The target was a bacterial DnaJ domain-containing protein, of a family known for partnering Hsp70 chaperones. The site was largely helical, with a lysine- and arginine-rich stretch joined through a histidine-bearing loop to a surface of mixed hydrophobic, polar and charged side chains.

Target sequence: MDKFEMIDKARKILGLGEETNREEIKEKYRELMKKYHPDKTSDNQEYLEKAKNINWAYSVITSYCDEYKFSFSREDIERMNPELKLNRQFGDDWLLK

Starting antibody Fv: VH: EVQLVESGGGLVKPGGSLRLSCAASGFTFSDYWMNWVRQAPGKGLEWVGRIIHGSDSAPTDYAAPVKGRFTISRDDSKNTLYLQMNSLKSEDTAVYYCTTPDEVTDDDDLFYYWGQGTLVTVSS VL: QSVLTQPPSVSGAPGQRVTISCTGSSSNFGDLRKFYWYQQLPGTAPKLIIYGNYKRPSGVPDRFSASKSGPSASLAITGLQAEDEADYYCQSTDLEENLGLVFGTGTKVTVL

Computed backbone of the complex, before any changes:
Amino acid sequence: MDKFEMIDKARKILGLGEETNREEIKEKYRELMKKYHPDKTSDNQEYLEKAKNINWAYSVITSYCDEYKFSFSREDIERMNPELKLNRQFGDDWLLK
Amino acid sequence: EVQLVESGGGLVKPGGSLRLSCAASGFTFSDYWMNWVRQAPGKGLEWVGRIIHGSDSAPTDYAAPVKGRFTISRDDSKNTLYLQMNSLKSEDTAVYYCTTPDEVTDDDDLFYYWGQGTLVTVSS
Amino acid sequence: QSVLTQPPSVSGAPGQRVTISCTGSSSNFGDLRKFYWYQQLPGTAPKLIIYGNYKRPSGVPDRFSASKSGPSASLAITGLQAEDEADYYCQSTDLEENLGLVFGTGTKVTVL
């Protein structure tokens, strides 16, 4: 299983979309652990396996997040905020008049 | 400021029982996963168990050597964590720490705040 | 039960660099396993010094650093000082026998 497949599987186990934040990841983890904890269920063996998978998934996802390198380049900021590129290219020409 | 203060340690004979308490202050106790960690004299740290958030029937997890003998509970109205230790053995002799994560690290699987510990001695 | 194995002791002269290894038995995480490190000075409770594999809490000097590769992690102390003489523990998630956490076997650092 390669790194993408591990992260993608972990994301799906936690019920996360392809874009999320640390607060949602933590809230989902806490919610799933409470729901699928073997102490809280009549089928302890099945829920124990689900809870182990949830713990695995949380460790994988948060390790990925903790190692993620943020980019502050103009290209990446403008990709997420396309109005900045338009304002840079055209806004000052308007004001010179 | 966060404070964790353990109490209830002492001398007990093998097969006996003891209940430890951990008084917590400085944070919203009900939101935190709480842990017990022990350290035998001259030995390393050993995770004992934890209890997750929630008031009634909060799930607990235990290390294999204590499972079935130790019970962790919490009383959120009193900001207090408990460890009930039954069928005590000499290998349970240790300093017992109450510990919990913090909000800044945003991670439930670490131990940031620690109490001073309380000594439990199991000896005949 | 899961085991995180550390050397029992390491030593170094003041100013030198020492490293402490921490090795798990399972690698189903690939390179995504999380490790935490704690310093315990004599007679005190442990103190978190590394979280999120590499991050230092406020007040922990940058001469403490960590790395990892697969099932293994390493703590490095550079510019070794007398006050660094302590016991050091790694920690990770225990996913093999329970739903909890596991400490390493511990390493005593001696400053010569």

Every structure and binding effect described here came from computation, and none was measured. Heavy- and light-chain residues carry the prefixes H: and L:, and target residues carry none. Numbering is sequential along each chain and follows no antibody scheme.

The first mutant carried L:D31L in CDR-L1, where the aspartate formed a salt bridge with Lys3. The variant was predicted to bind less tightly than the starting design, which remained the running best. It could not be placed reliably on the target, but leucine cannot pair with a charge, so loss of the bridge was a plausible cause.

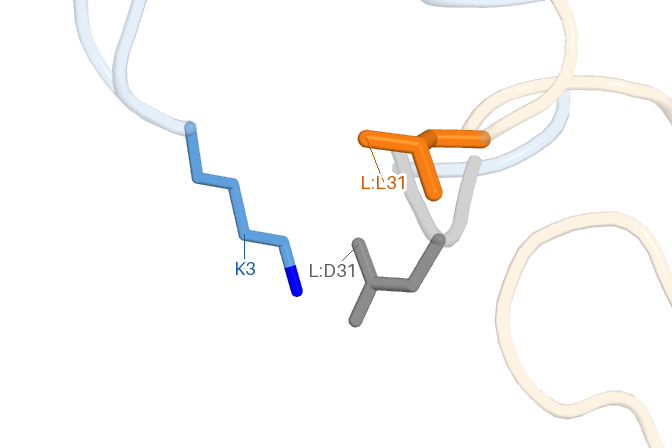
L:D31L near Lys3, with the variant overlaid on the earlier pose, the old side chain gray, the new one orange and target residues blue. In every panel, a dashed line is a polar contact in that particular model; the discussion ignores those that don't recur across predictions.

H:H53Y and L:L99F replaced a histidine resting against Arg30 and a leucine nestled among His37, Pro38, Leu48, Ala51 and Lys52. In the prediction, this mutant looked like a step backward. Its binding geometry was uncertain, and either of the larger side chains could have caused crowding.

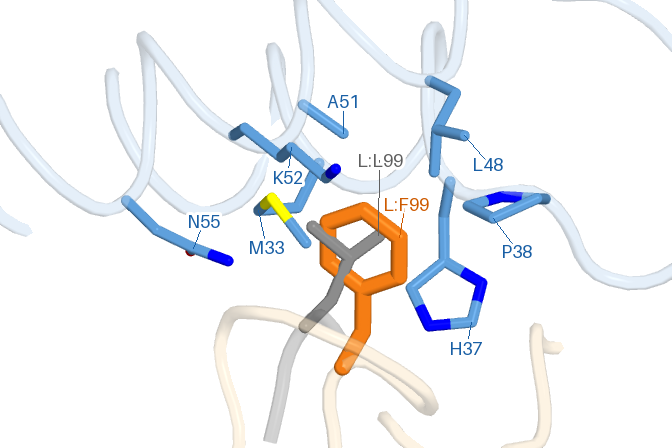
L:L99F with Met33, His37, Pro38, Leu48, Ala51, Lys52 and Asn55.

L:L99Y was then paired with L:K34N. L:Lys34 lay along Ser59, Thr62 and Ser63, hydrogen-bonded to Thr62 and formed a salt bridge with Asp66, although it sat near the like charge of Arg22. The pair made for a worse predicted binder, with no dependable pose. Asparagine could not have kept the salt bridge, and tyrosine may have been too bulky for the leucine's niche, but the two effects could not be separated.

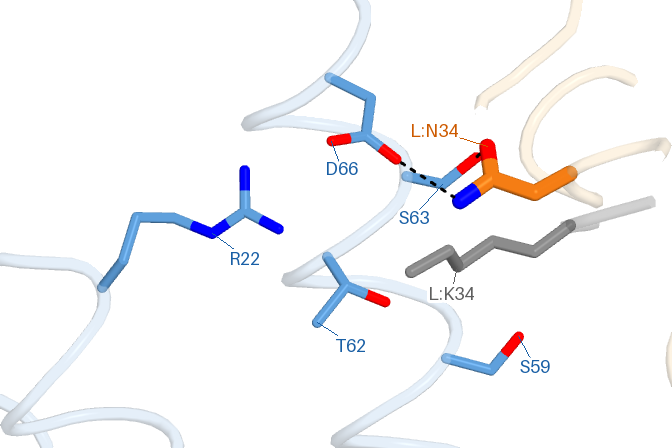
L:K34N with Arg22, Ser59, Thr62, Ser63 and Asp66.

H:H53Y, beside Arg30, returned with L:T93D, at a CDR-L3 threonine that only grazed Ser59. According to the prediction, these edits made the binder worse at holding the target. No trustworthy contacts emerged. Both mutants containing H:Tyr53 had lost ground, which cast suspicion on it without isolating it.

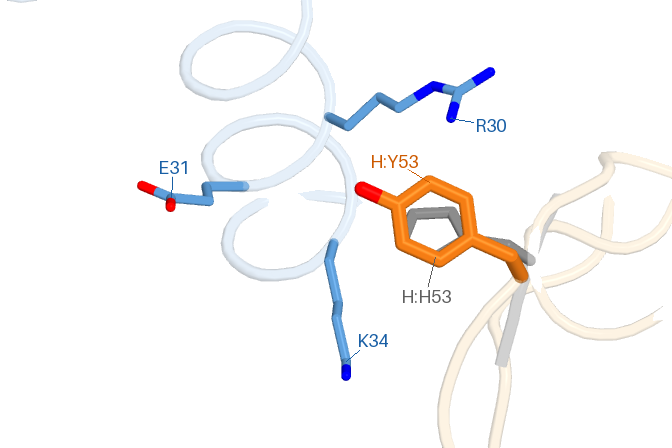
H:H53Y with Arg30, Glu31 and Lys34.

The next mutant combined H:I52Y with L:L32P. H:Ile52 leaned on Lys34, while L:Leu32 contacted Lys3, Ile7, Val60 and Ser63, with a backbone hydrogen bond to the last. This variant was expected to bind more tightly and became the running best. H:Tyr52 spanned Met33, Lys34 and His37, and both H:His53 and H:Pro59 gained contact with Lys34, the histidine adding a backbone hydrogen bond. L:Pro32 made no lasting contact, L:Phe29 left Trp56 and Ser59, and H:Asp61 no longer lay against His37. The wider grip of CDR-H2 may have outweighed these losses, though neither edit was tested alone.

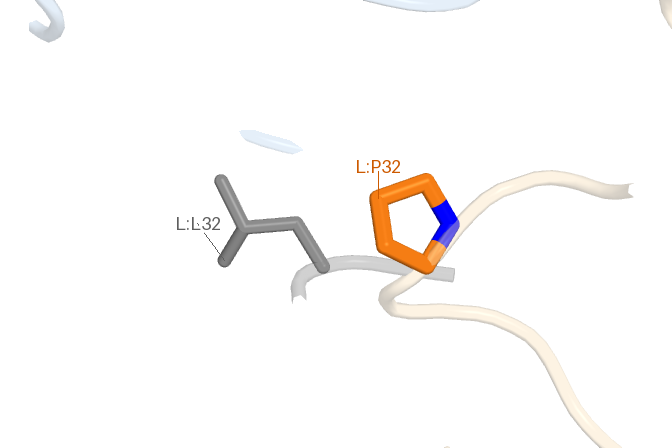
L:L32P, with the old binder overlaid on the new pose and no target residue near enough to draw.

H:Y32L altered a CDR-H1 tyrosine at the fringe of Arg30. Judged by the prediction, the mutant looked like a setback. Its placement was unresolved, and so slight a contact hardly explained the result; the ring may have supported the loop itself.

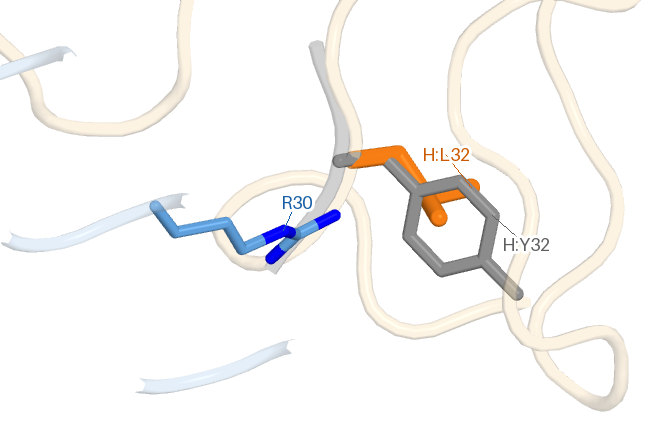
H:Y32L beside Arg30.

H:D31I changed the neighbouring aspartate, which was linked to Arg30 by a backbone hydrogen bond. The edit made for a far worse predicted binder, and no credible pose was found. A negative charge probably suited this basic stretch much better than a branched hydrocarbon did.

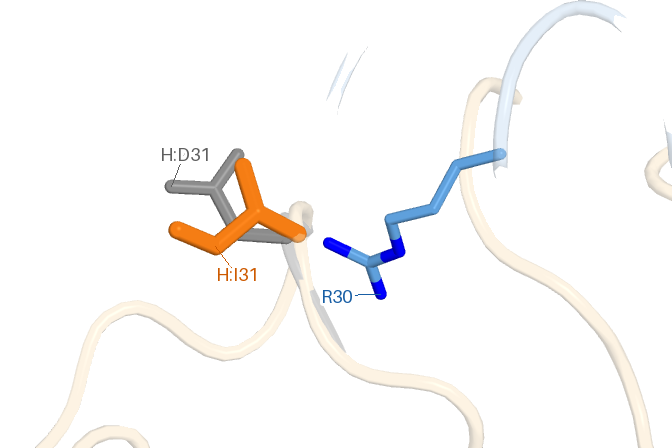
H:D31I beside Arg30, with the variant overlaid on the earlier pose.

H:P101N in CDR-H3 and L:F29Y in CDR-L1 changed residues that had no persistent contact in the running best. Together they were predicted to make the binder better at holding the target, and both were carried forward. H:Asn101 merely brushed Lys26 and L:Tyr29 held no firm contact, so direct interactions did not account for the gain. A change in loop conformation was one possibility.

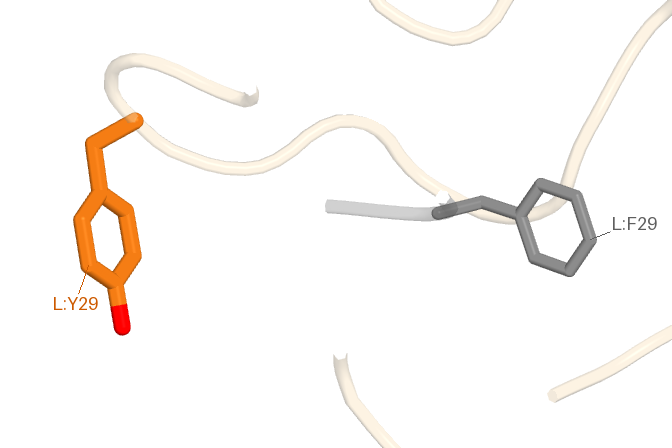
L:F29Y, with the old binder overlaid on the new pose and no target residue within drawing range.

L:P32V revisited the proline, which by then sat against Trp56, Ser59 and Val60. The variant was computed to bind more tightly and became the running best. Valine kept the same three partners, while L:Tyr29 gained contact with Lys52 and a hydrogen bond to Asn53. Valine probably still suited this largely hydrophobic patch while freeing the backbone enough for the tyrosine to settle.

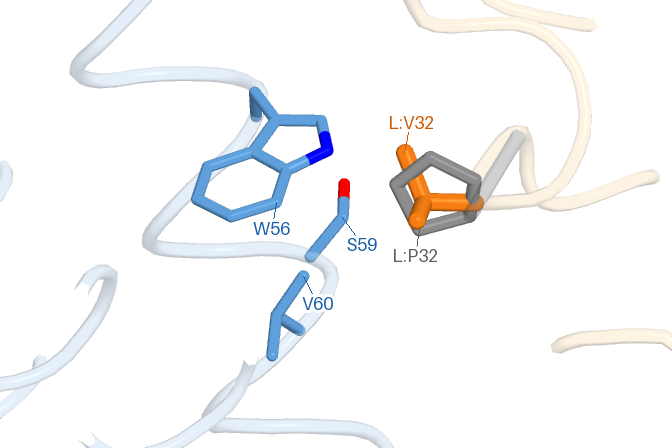
L:P32V with Trp56, Ser59 and Val60.

L:L95E replaced a CDR-L3 leucine that now only skimmed Lys52 and Asn55. The modelled mutant looked like a step backward. Glutamate stayed at the edge of Lys52 without forming a salt bridge, although H:Trp33 gained contact with Met33. The new charge may have lost some hydration without finding a partner in return.

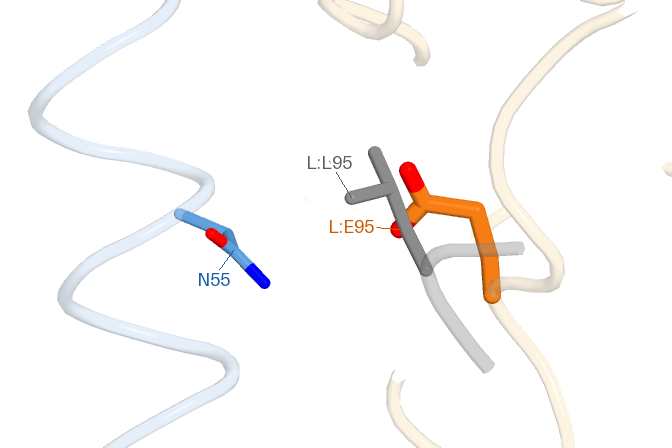
L:L95E beside Asn55.

H:D31T and H:D108T removed two acids that engaged Arg30, through a backbone hydrogen bond and a salt bridge respectively. They made for a weaker predicted binder. H:Thr31 kept the hydrogen bond, but H:Thr108 lay against Tyr29 with no bridge to Arg30. H:Asp106 exchanged Lys26 for Arg22 and a backbone hydrogen bond to Tyr58, and Met33 contacted H:Trp33 instead of H:Tyr52. The reduced negative charge around Arg30 was the likeliest cause.

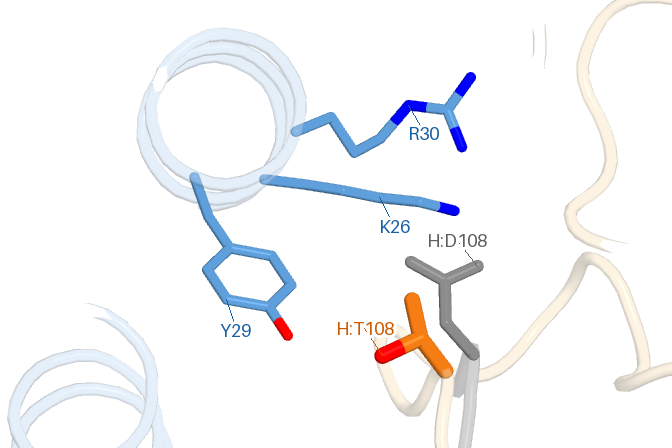
H:D108T with Lys26, Tyr29 and Arg30.

H:D106E was combined with L:Y29N. The aspartate lay against Lys26 in a salt bridge, and the tyrosine contacted Lys52 and Trp56 and hydrogen-bonded to Asn53. According to the prediction, the binder became worse at holding the target. H:Glu106 only glanced off Arg22, Lys26 and Tyr58, and L:Asn29 retained Trp56 alone. Added contacts from H:Trp33 to Met33 and L:Lys34 to Thr62 did not compensate. Either the longer acid or the missing ring could have been responsible.

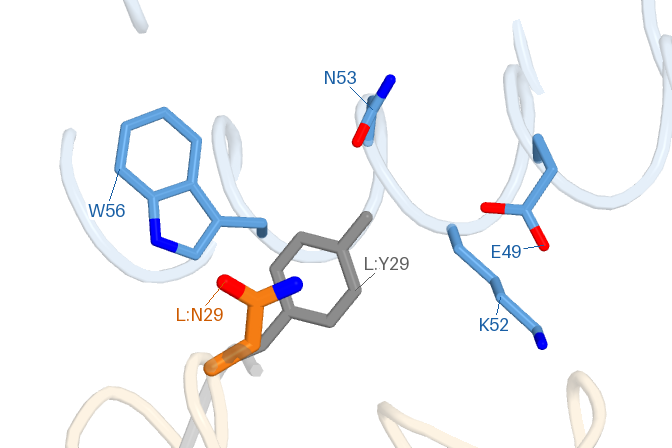
L:Y29N with Glu49, Lys52, Asn53 and Trp56.

H:S57A and L:K34R changed a serine in marginal contact with Lys40 and the lysine that bonded to Thr62 and Asp66. This variant was expected to bind less tightly than the running best. H:Ala57 had no regular partner, and L:Arg34 kept the Thr62 hydrogen bond but lost the Asp66 salt bridge. H:Pro59 also parted from Lys34, and L:Tyr29 from Lys52 and Asn53. Arginine's broader tip may have fitted poorly despite the conserved charge, although the serine edit could have contributed.

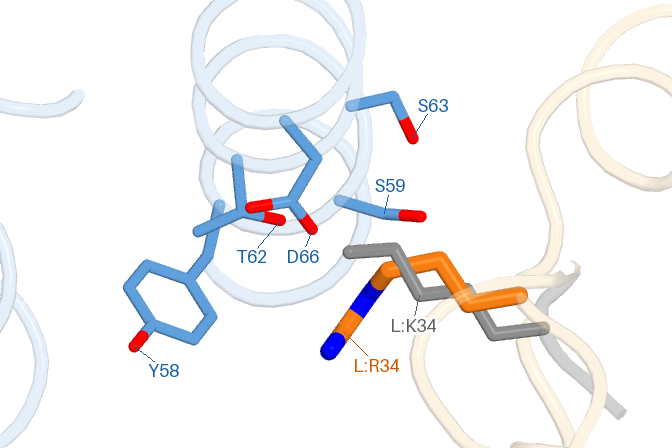
L:K34R with Tyr58, Ser59, Thr62, Ser63 and Asp66.

H:D108I changed only the aspartate that bridged to Arg30. In the prediction, this mutant looked like a large step backward. Isoleucine lay against Lys26, Tyr29 and Arg30, H:Asp106 gained a salt bridge with Arg22, and L:Tyr29 lost contact with Lys52. As with threonine at this position, nonpolar contact apparently could not replace the charge pair with Arg30.

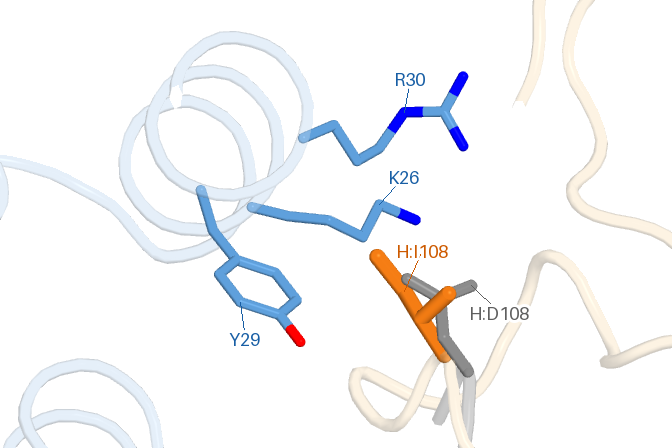
H:D108I with Lys26, Tyr29 and Arg30.

H:Y52D and L:V32L replaced the tyrosine lying over Met33 and His37 and the valine seated against Trp56, Ser59 and Val60. The pair made for a far worse predicted binder, which could not be positioned with any certainty. Aspartate lacked the ring's broad surface, and leucine, the original residue, may no longer have fitted the shifted interface. Their shares of the loss remained unknown.

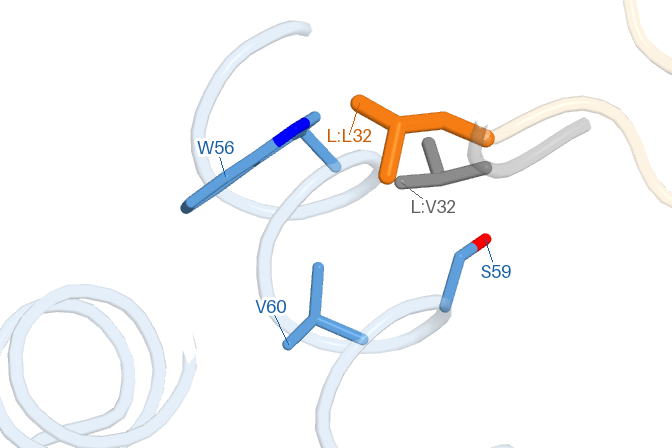
L:V32L with Trp56, Ser59 and Val60, the variant overlaid on the earlier pose.

The best design overall was therefore the one produced by L:P32V, which differed from the start by H:I52Y, H:P101N, L:F29Y and L:L32V. It was predicted to bind far better than the starting Fv, although its modelled interface was only moderately certain.

Final design: VH: EVQLVESGGGLVKPGGSLRLSCAASGFTFSDYWMNWVRQAPGKGLEWVGRIYHGSDSAPTDYAAPVKGRFTISRDDSKNTLYLQMNSLKSEDTAVYYCTTNDEVTDDDDLFYYWGQGTLVTVSS VL: QSVLTQPPSVSGAPGQRVTISCTGSSSNYGDVRKFYWYQQLPGTAPKLIIYGNYKRPSGVPDRFSASKSGPSASLAITGLQAEDEADYYCQSTDLEENLGLVFGTGTKVTVL

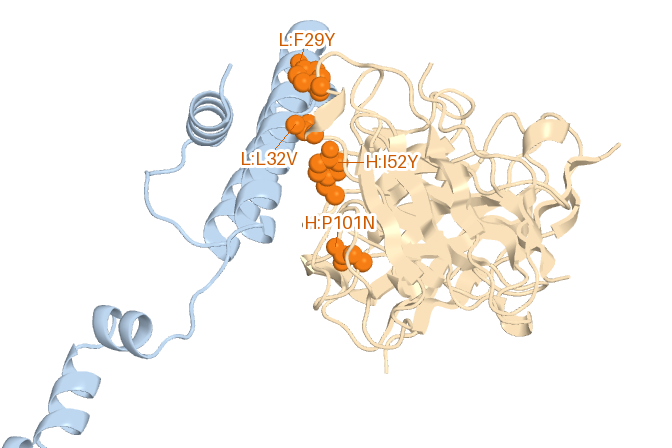
The whole final complex, with the target pale blue, the binder pale orange and side chains that differ from the start as orange spheres.

The predictions favored acids facing the target's basic stretch: H:Asp31 and H:Asp108 at Arg30, and H:Asp106 at Lys26. Alongside them, the rings of H:Trp33, H:Tyr52, H:His53 and H:Pro59 covered Tyr29, Arg30, Met33, Lys34 and His37. On the light chain, they favored compact, hydrophobic L:Val32 against Trp56, Ser59 and Val60, with L:Tyr29 offering a ring and a hydrogen bond around Lys52, Asn53 and Trp56. Aliphatic L:Leu99 fitted among Met33, Pro38, Leu48 and Ala51, while L:Lys34 and L:Lys55 paired with Asp66.

The clearest changes to avoid were hydrophobic replacements for the acids at Arg30, followed by loss of the H:Tyr32 ring or an acid at L:95. Evidence from paired edits also argued, less firmly, against aromatics at L:99, tyrosine at H:53, and giving up the tyrosines at H:52 and L:29. Even the charge-preserving edits H:D106E and L:K34R lost their modelled salt bridges, suggesting that this target required the right reach and shape as well as the right charge.